Designing an antibody against ribonuclease VapC9

A tyrosine on a loop of ribonuclease VapC9 marks one side of the site considered here, which also takes in neighboring strands and helices. The binder is an antibody Fv.

Target: MTYAILDTNFILSCIRKKIDFFNDIKMMGLKIIIPIQVLDEVRRLSMTAKGKFKDEARLALSLMEKNEFKRVDLYMKNVDNGIVKIAEDNRSYIVATLDREIKNKIKNRKLVIRGEKELEIV

Starting binder: VH: EVQLVESGGGLVQPGGSLRLSCVASGLNFYGYPVSWVRQAPGKGLEWVSAISGDGSTTYYSDSVKGRFTISRDSSMNTLYLQMDSLRVEDTAVYFCARHSPVIYDKYGIPTLYLKYWGQGTLVTVSS VL: QSVVTQPPSVSAAPGQKVTISCSGGSFSSGKFYVSWYQQLPGTAPKLLIYDNDTRASGIPDRFSGSKSGTSATLDITGLQTGDEADYYCGTADYSSLRWVFGGGTKLTVL

Folding the sequences together gives this model.
């Protein structure tokens, strides 16, 4: 069983594009892990962000309450650096990120949004 | 290649002290819990101590609490075990082991495992 | 406090199957993830299985793990003489990240 590790911008972009990423990733045969630091960031945005970004964060939290996933402690405040580090040390993890810098720093397979509504492993 | 190499073992009298070191190469300890595990001659594995991935929390077995101190250096490549007030029953091979990432399921149950092991250093406490 | 129990020894002929169990202690709640370790004579332990049933990289599929209620099991099929070793289960306490090992099982291949 292979893990997909999700960053904040991937989650929020899926929400914005109305992609059911929990179901789609499960149907790919992957288990979802979300860094505790990503959860904290989404929770903070749900309370402090403005406009649509706040609404997206609140919807993300609501979906997390309804769906199964595992949490990982990065032991780092900088989420991007933490994701790069854990991905480098765990080559089987698939990294779900929109961030070009993260993508360029790791050799792991990536989970990306293709077109408007599809997820693809590359 | 990942390697963990322990050092600092030796012969010591009861009541004495030793400081063990574990040096990592190919990976470092940053972001991962790290443990000391010991094995007395002819006996099974016994977990001794661990330090959290950010170094903020230390854990000890009841058999060593108050006598042993785990720490690591700022470079995150070296783990230490300061062993004070040593007893004959502390005689063992001491292994350094780096954990997997700490993962919690939806119920908060942790999954972690001891992924990388060193080859051990022998501590002999004899009167 | 509670002791994690493994059979002290198991044996079988080459090509056969053995089963090693862990129970008691932290396993008694049924709320655990187990990992299994092989220790060949004179060497450091090596990870075989993690997350109850996931093989570590490079471990052949004749090694398998499972969980049933309050018990964890390591199965080894197609026994080879090179499998003679001590085998340990381990788990973390979910509330404190403290670690515990079972007492170990010596496997003899006859």
């Amino acid at each position: 069983m292979t893990y997909a590790i999700l960053d904040t911008n991937f989650i929020l972009s899926c929400i914005r594009k109305k992609i059911d990423f929990f179901n789609d990733i499960k149907m790919m045969g992957l288990k979802i892990i979300i860094p505790i630091q990503v959860l904290d960031e989404v929770r903070r945005l749900s309370m402090t962000a403005k406009g649509k970004f706040k609404d997206e964060a609140r919807l993300a939290l609501s979906l997390m309450e309804k769906n199964e996933f595992k949490r990982v402690d990065l032991y780092m405040k900088n989420v991007d650096n933490g994701i790069v580090k854990i991905a480098e040390d765990n080559r089987s993890y698939i990294v779900a990120t929109l961030d070009r810098e993260i993508k360029n720093k790791i050799k792991n397979r990536k989970l990306v949004i293709r077109g408007e509504k599809e997820l693809e492993i590359v | 290649e990942v390697q963990l190499v322990e050092s600092g073992g030796g012969l010591v009298q009861p009541g004495g002290s030793l400081r063990l070191s574990c040096v990592a190469s190919g990976l470092n300890f940053y972001g991962y819990p790290v443990s000391w595990v010991r094995q007395a001659p002819g006996k099974g594995l016994e977990w001794v101590s661990a330090i959290s991935g950010d170094g903020s929390t230390t854990y000890y077995s009841d058999s060593v609490k108050g006598r042993f101190t785990i720490s690591r250096d700022s470079s995150m490549n070296t783990l230490y075990l300061q062993m004070d007030s040593l007893r004959v029953e502390d005689t063992a091979v001491y292994f350094c082991a780096r954990h997997s990432p700490v993962i919690y399921d939806k119920y908060g149950i942790p999954t972690l495992y001891l992924k990388y092991w060193g080859q051990g250093t022998l501590v002999t406490v004899s009167s | 406090q509670s002791v994690v129990t493994q059979p002290p020894s198991v044996s079988a002929a080459p090509g056969q199957k053995v089963t090693i169990s862990c129970s008691g202690g932290s396993f008694s709640s049924g709320k655990f993830y187990v990992s299994w370790y092989q220790q060949l004579p004179g060497t450091a332990p090596k990870l075989l299985i993690y997350d109850n049933d996931t093989r570590a990289s490079g471990i052949p599929d004749r090694f398998s793990g499972s969980k049933s209620g309050t018990s964890a099991t390591l199965d080894i099929t197609g026994l080879q003489t090179g499998d003679e070793a001590d085998y340990y289960c381990g788990t973390a306490d979910y509330s404190s990240l403290r670690w515990v090992f079972g007492g170990g099982t010596k496997l003899t291949v006859l």

All structures and outcomes here are computed, coming from a prediction model rather than an assay. Antibody residues carry H: for the heavy chain or L: for the light, and are numbered sequentially along each chain. Target residues, such as that tyrosine, Tyr75, have no prefix. Each step is made on and compared with the reference, the best design so far.

We begin with H:Ile103 to Trp, in CDR-H3. One would expect this variant to bind far more weakly than the reference. The isoleucine rests against Lys70 and Val72 on a target strand, whereas the tryptophan variant yields no reliable model of the complex. The indole may simply be too large, and we keep isoleucine.

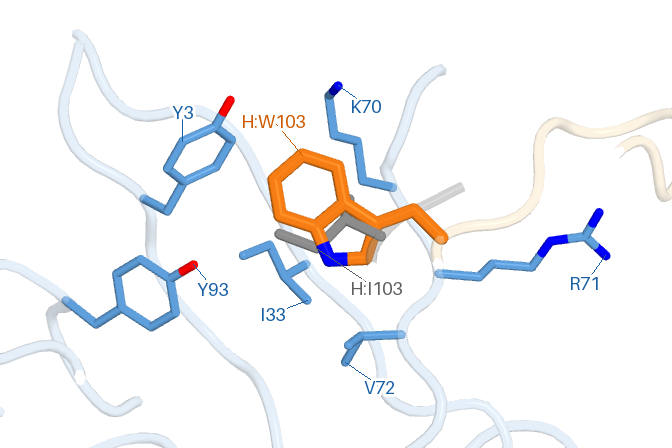
H:Ile103 to Trp near Lys70 and Val72, with the old side chain gray, the new one orange and target residues blue. Each close-up shows one of several predicted models, with close polar atoms joined by dashes; only those that persist from model to model count as bonds in the text.

Following H:Leu27 to Arg, in CDR-H1, the complex shows improved predicted binding. Leucine lies against Asp89, while arginine only grazes Glu88. Nearby, H:Lys115 gains a salt bridge to Asp89, and H:Tyr32 moves its hydrogen bond from Asp89 to the Lys85 backbone. Positive charge plausibly suits this acidic patch, though the benefit may be indirect. This becomes the reference.

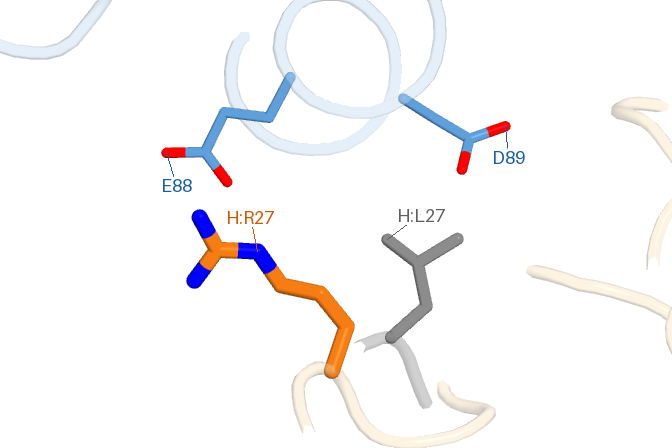
H:Leu27 to Arg beside Glu88 and Asp89.

The next mutation is H:Gly31 to Tyr, and the variant is predicted to bind much less strongly. Glycine skims the loop from Leu74 to Met76, and tyrosine adds packing against Tyr75 and Met76. That added contact does not explain the loss; perhaps CDR-H1 needs glycine's backbone freedom. Glycine stays.

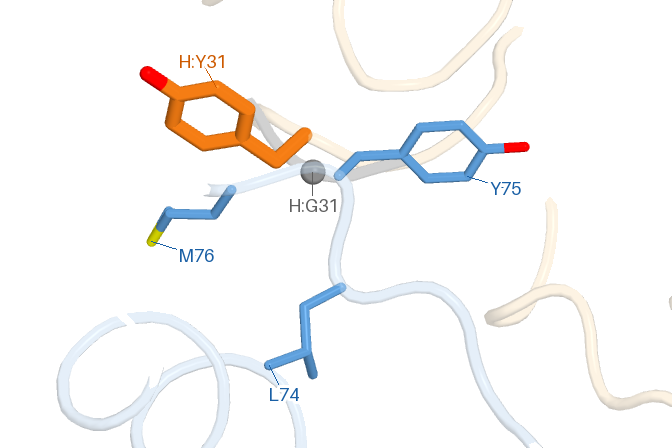
H:Gly31 to Tyr beside Leu74, Tyr75 and Met76.

With H:Gly53 to Leu, H:Asp54 to Asn and H:Gly108 to Asn together, the modelled binder greatly underperforms the reference. In CDR-H2, H:Leu53 now presses on Tyr75 while position 54 largely lets go of it. H:Asn108 gains a hydrogen bond to Arg71, but CDR-H1 loses hydrogen bonds to Lys85, and H:Arg98 its salt bridge to Asp89. We cannot assign the loss to one mutation, and none is kept.

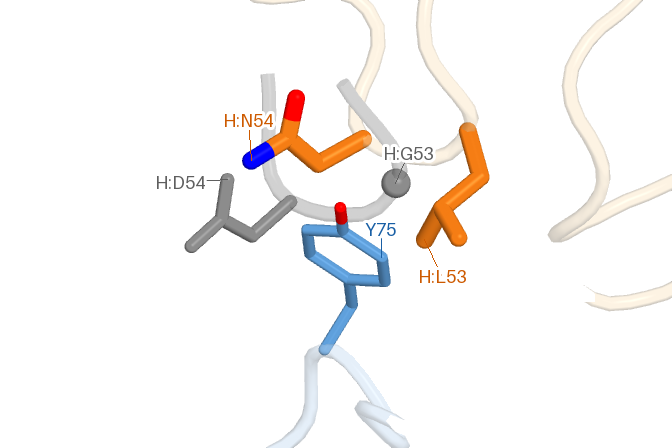
H:Gly53 to Leu and H:Asp54 to Asn around Tyr75.

If we change H:Tyr30 to Trp, binding is probably compromised. Both rings lie against Met76, both backbones hydrogen-bond to Lys85, and H:Tyr116 even gains a bond to Asp89. The contacts offer no clear reason for the decline. Tyrosine remains.

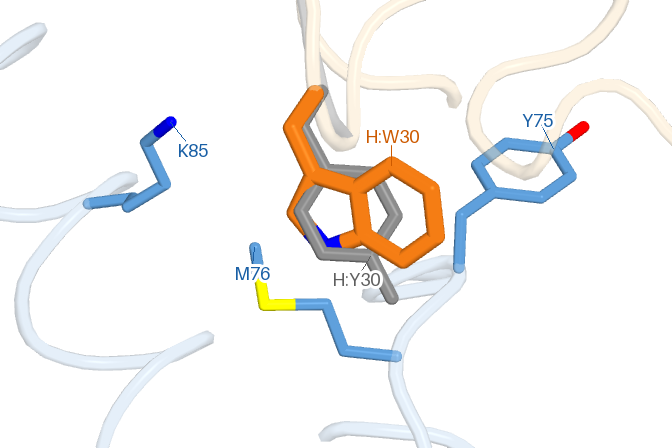
H:Tyr30 to Trp among Tyr75, Met76 and Lys85.

One would expect the H:Asp54 to Tyr variant to bind far more weakly. Aspartate fits against Tyr75, but with tyrosine the model cannot settle on a placement for the antibody. There may be too little room for another ring here, so the reference stands.

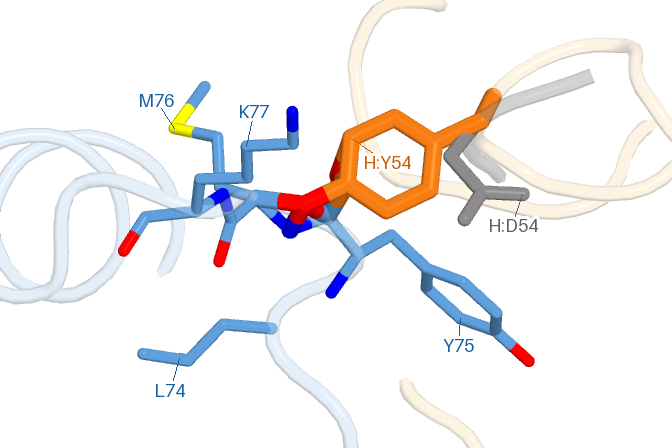
H:Asp54 to Tyr near the target loop from Leu74 to Lys77.

Following H:Ile103 to Leu, predicted binding improves. Leucine keeps the contacts with Lys70 and Val72 and also reaches Tyr3 and Ile33. The two side chains are isomers, so shape is the likely cause: branching farther from the backbone seems to fit this hydrophobic patch better, without tryptophan's bulk. Meanwhile, H:Tyr30 shifts from Met76 to Tyr75, packing against it and hydrogen-bonding to its backbone, although CDR-H1 gives up some bonds to Lys85. We carry leucine forward.

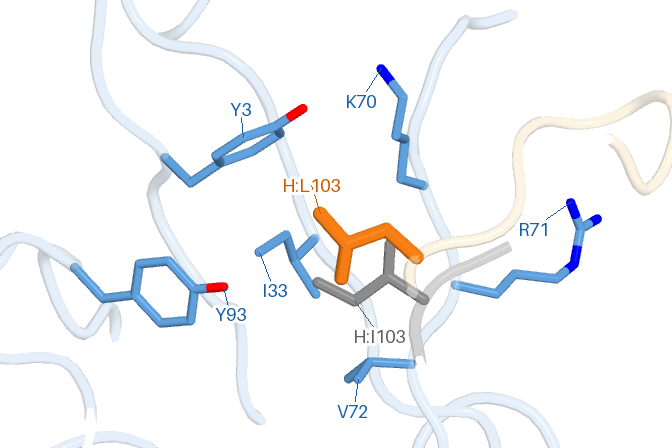
H:Ile103 to Leu among Tyr3, Ile33, Lys70 and Val72.

Now consider H:Tyr30 to Asp, H:Gly31 to Tyr and the framework mutation L:Tyr50 to Ile. This variant is computed to bind less strongly. H:Asp30 holds none of tyrosine's contacts with Tyr75 and Lys85, though H:Tyr31 leans on Lys85, and H:Asp54 also leaves Tyr75. L:50 is peripheral before and after. A looser hold on Tyr75 may be responsible, but the mutations cannot be separated, and all are discarded.

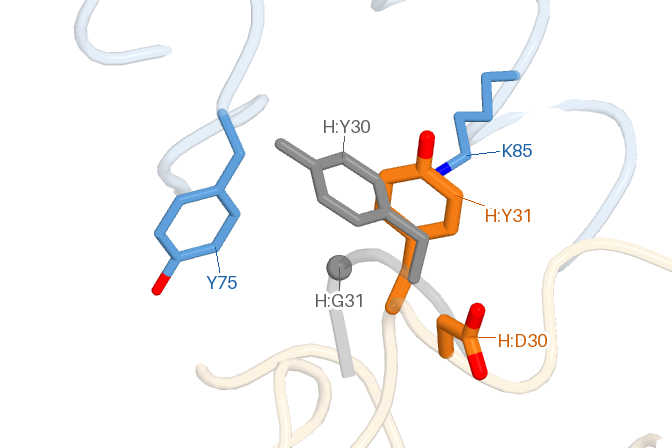
H:Tyr30 to Asp and H:Gly31 to Tyr near Tyr75 and Lys85.

With H:Tyr32 to Arg, the binder is predicted to underperform the reference. Tyrosine hydrogen-bonds to Asp89 and Asn90 and packs against Asp89. Arginine bonds to both and adds a salt bridge to Asp89, but the ring's packing goes, as do the salt bridges that H:Arg27 by now makes with Glu88 and Asp89. The arginines may compete for the same acidic patch. We retain tyrosine.

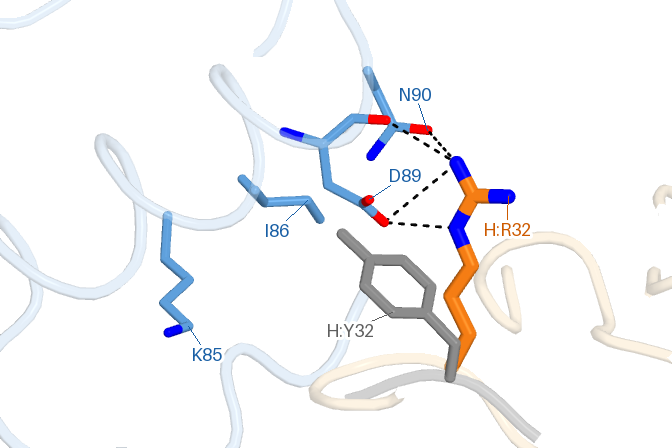
H:Tyr32 to Arg beside Asp89 and Asn90.

If we combine H:Arg27 to Leu, H:Lys106 to Arg and L:Thr54 to Asp, binding is probably improved. Restoring leucine removes the salt bridges to Glu88 and Asp89, but also a close approach to the like-charged Lys85. H:Arg106 exchanges lysine's salt bridge to Glu68 for a hydrogen bond to the Glu65 backbone. In CDR-L2, threonine only brushes Met1 and Lys31, whereas aspartate hydrogen-bonds to the Met1 backbone and pairs its charge with Lys31. No mutation can be credited alone, and all three enter the reference.

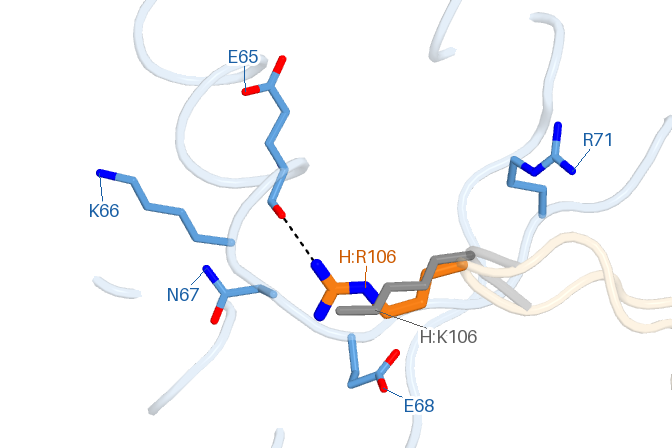
H:Lys106 to Arg near Glu65, Asn67 and Glu68.

One would expect L:Tyr33 to Arg, in CDR-L1, to weaken binding greatly. Tyrosine lies against Lys70, while arginine finds no lasting partner. H:Thr111 also loses Lys70, and L:Asp51 its hydrogen bond to Tyr3. A ring can cushion a lysine's hydrocarbon stem, whereas another positive charge probably repels it. Tyrosine stays.

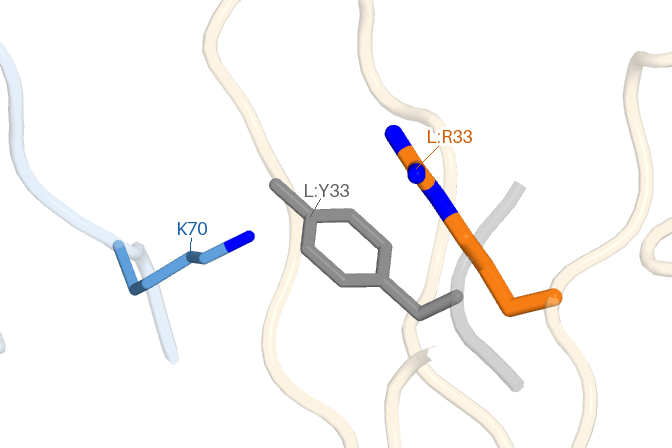
L:Tyr33 to Arg beside Lys70.

Following H:Asn28 to Thr, H:Pro33 to Val and H:Val102 to Ala, the modelled complex shows severely impaired binding. These positions make little or no target contact before or after, though H:Tyr30 loses its backbone hydrogen bond to Lys85. So small a change hardly explains the result; the original residues may support the loops' shapes. We keep them.

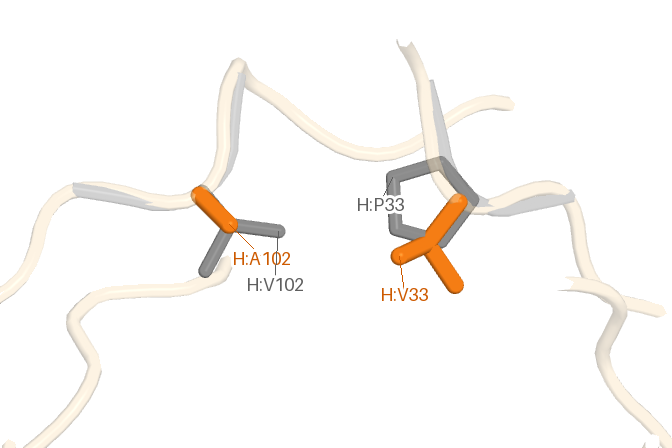
H:Val102 to Ala and H:Pro33 to Val, with no target residue close enough to be drawn.

The variant with H:Asn28 to Thr, H:Gly31 to Tyr and H:Asp54 to Ser is predicted to bind less strongly. Position 28 stays marginal, and serine packs against Tyr75 as aspartate does. H:Tyr31 spreads over Tyr75, Met76 and Lys85, while H:Tyr30 loses its hold on Tyr75 and its backbone bond to Lys85. The new ring may displace its neighbor, although the combination leaves that uncertain. The reference is unchanged.

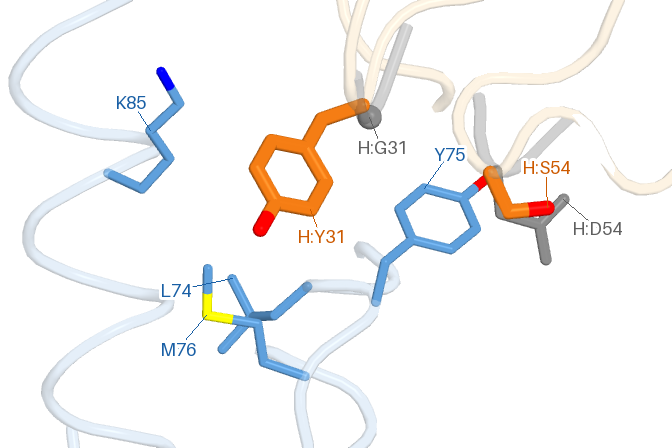
H:Gly31 to Tyr and H:Asp54 to Ser near Tyr75, Met76 and Lys85.

With H:Gly108 to Asn alone, the binder is predicted to perform about like the reference. Glycine's slight contact with Arg71 becomes a hydrogen bond, which may only repay the cost of removing water from the polar groups. This hints that the earlier loss involving H:Asn108 arises from the accompanying CDR-H2 mutations. Glycine is retained.

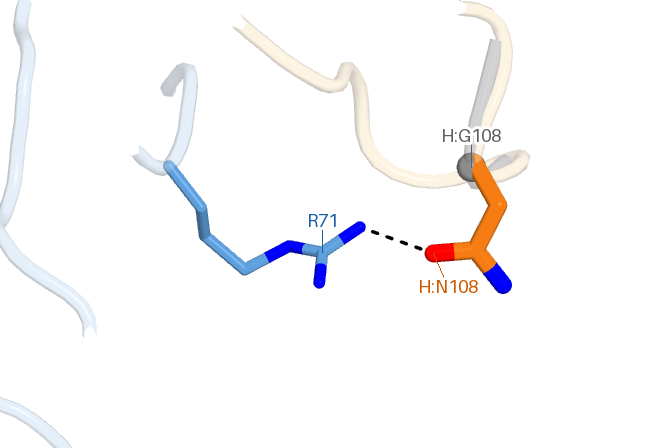
H:Gly108 to Asn beside Arg71.

The best design overall differs from the start by H:Ile103 to Leu, H:Lys106 to Arg and L:Thr54 to Asp. Its interface is modelled with confidence, and its predicted binding is far better than that of the starting antibody.

Final binder: VH: EVQLVESGGGLVQPGGSLRLSCVASGLNFYGYPVSWVRQAPGKGLEWVSAISGDGSTTYYSDSVKGRFTISRDSSMNTLYLQMDSLRVEDTAVYFCARHSPVLYDRYGIPTLYLKYWGQGTLVTVSS VL: QSVVTQPPSVSAAPGQKVTISCSGGSFSSGKFYVSWYQQLPGTAPKLLIYDNDDRASGIPDRFSGSKSGTSATLDITGLQTGDEADYYCGTADYSSLRWVFGGGTKLTVL

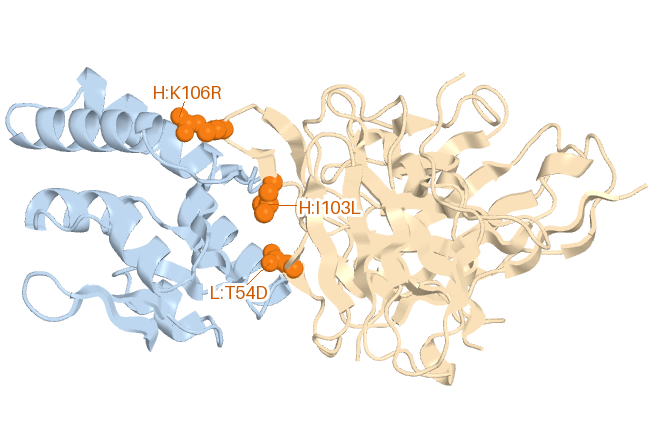
The final complex, target pale blue and binder pale orange, with side chains that differ from the start as orange spheres.

For this target, the predictions favor leucine at H:103 against Tyr3, Ile33, Lys70 and Val72, beside the backbone pairing of H:Tyr104 with Arg71. They favor tyrosines at H:30 for Tyr75 and Lys85, at H:32 for Asp89 and Asn90, and at L:33 for Lys70. A compact residue such as aspartate at H:54 sits against Tyr75, and H:Pro101 covers Ile86 and Asn90. Polar contacts complete the interface: L:Asp51 with Tyr3 and, supported only as part of a combination, L:Asp54 with Met1 and Lys31 and H:Arg106 with Glu65.

The predictions disfavor tryptophan at H:103 or H:30, tyrosine at H:31 or H:54, and arginine in place of the tyrosines at H:32 and L:33. They also suggest caution with loop residues that scarcely reach the target, and show that a new contact alone need not improve a design.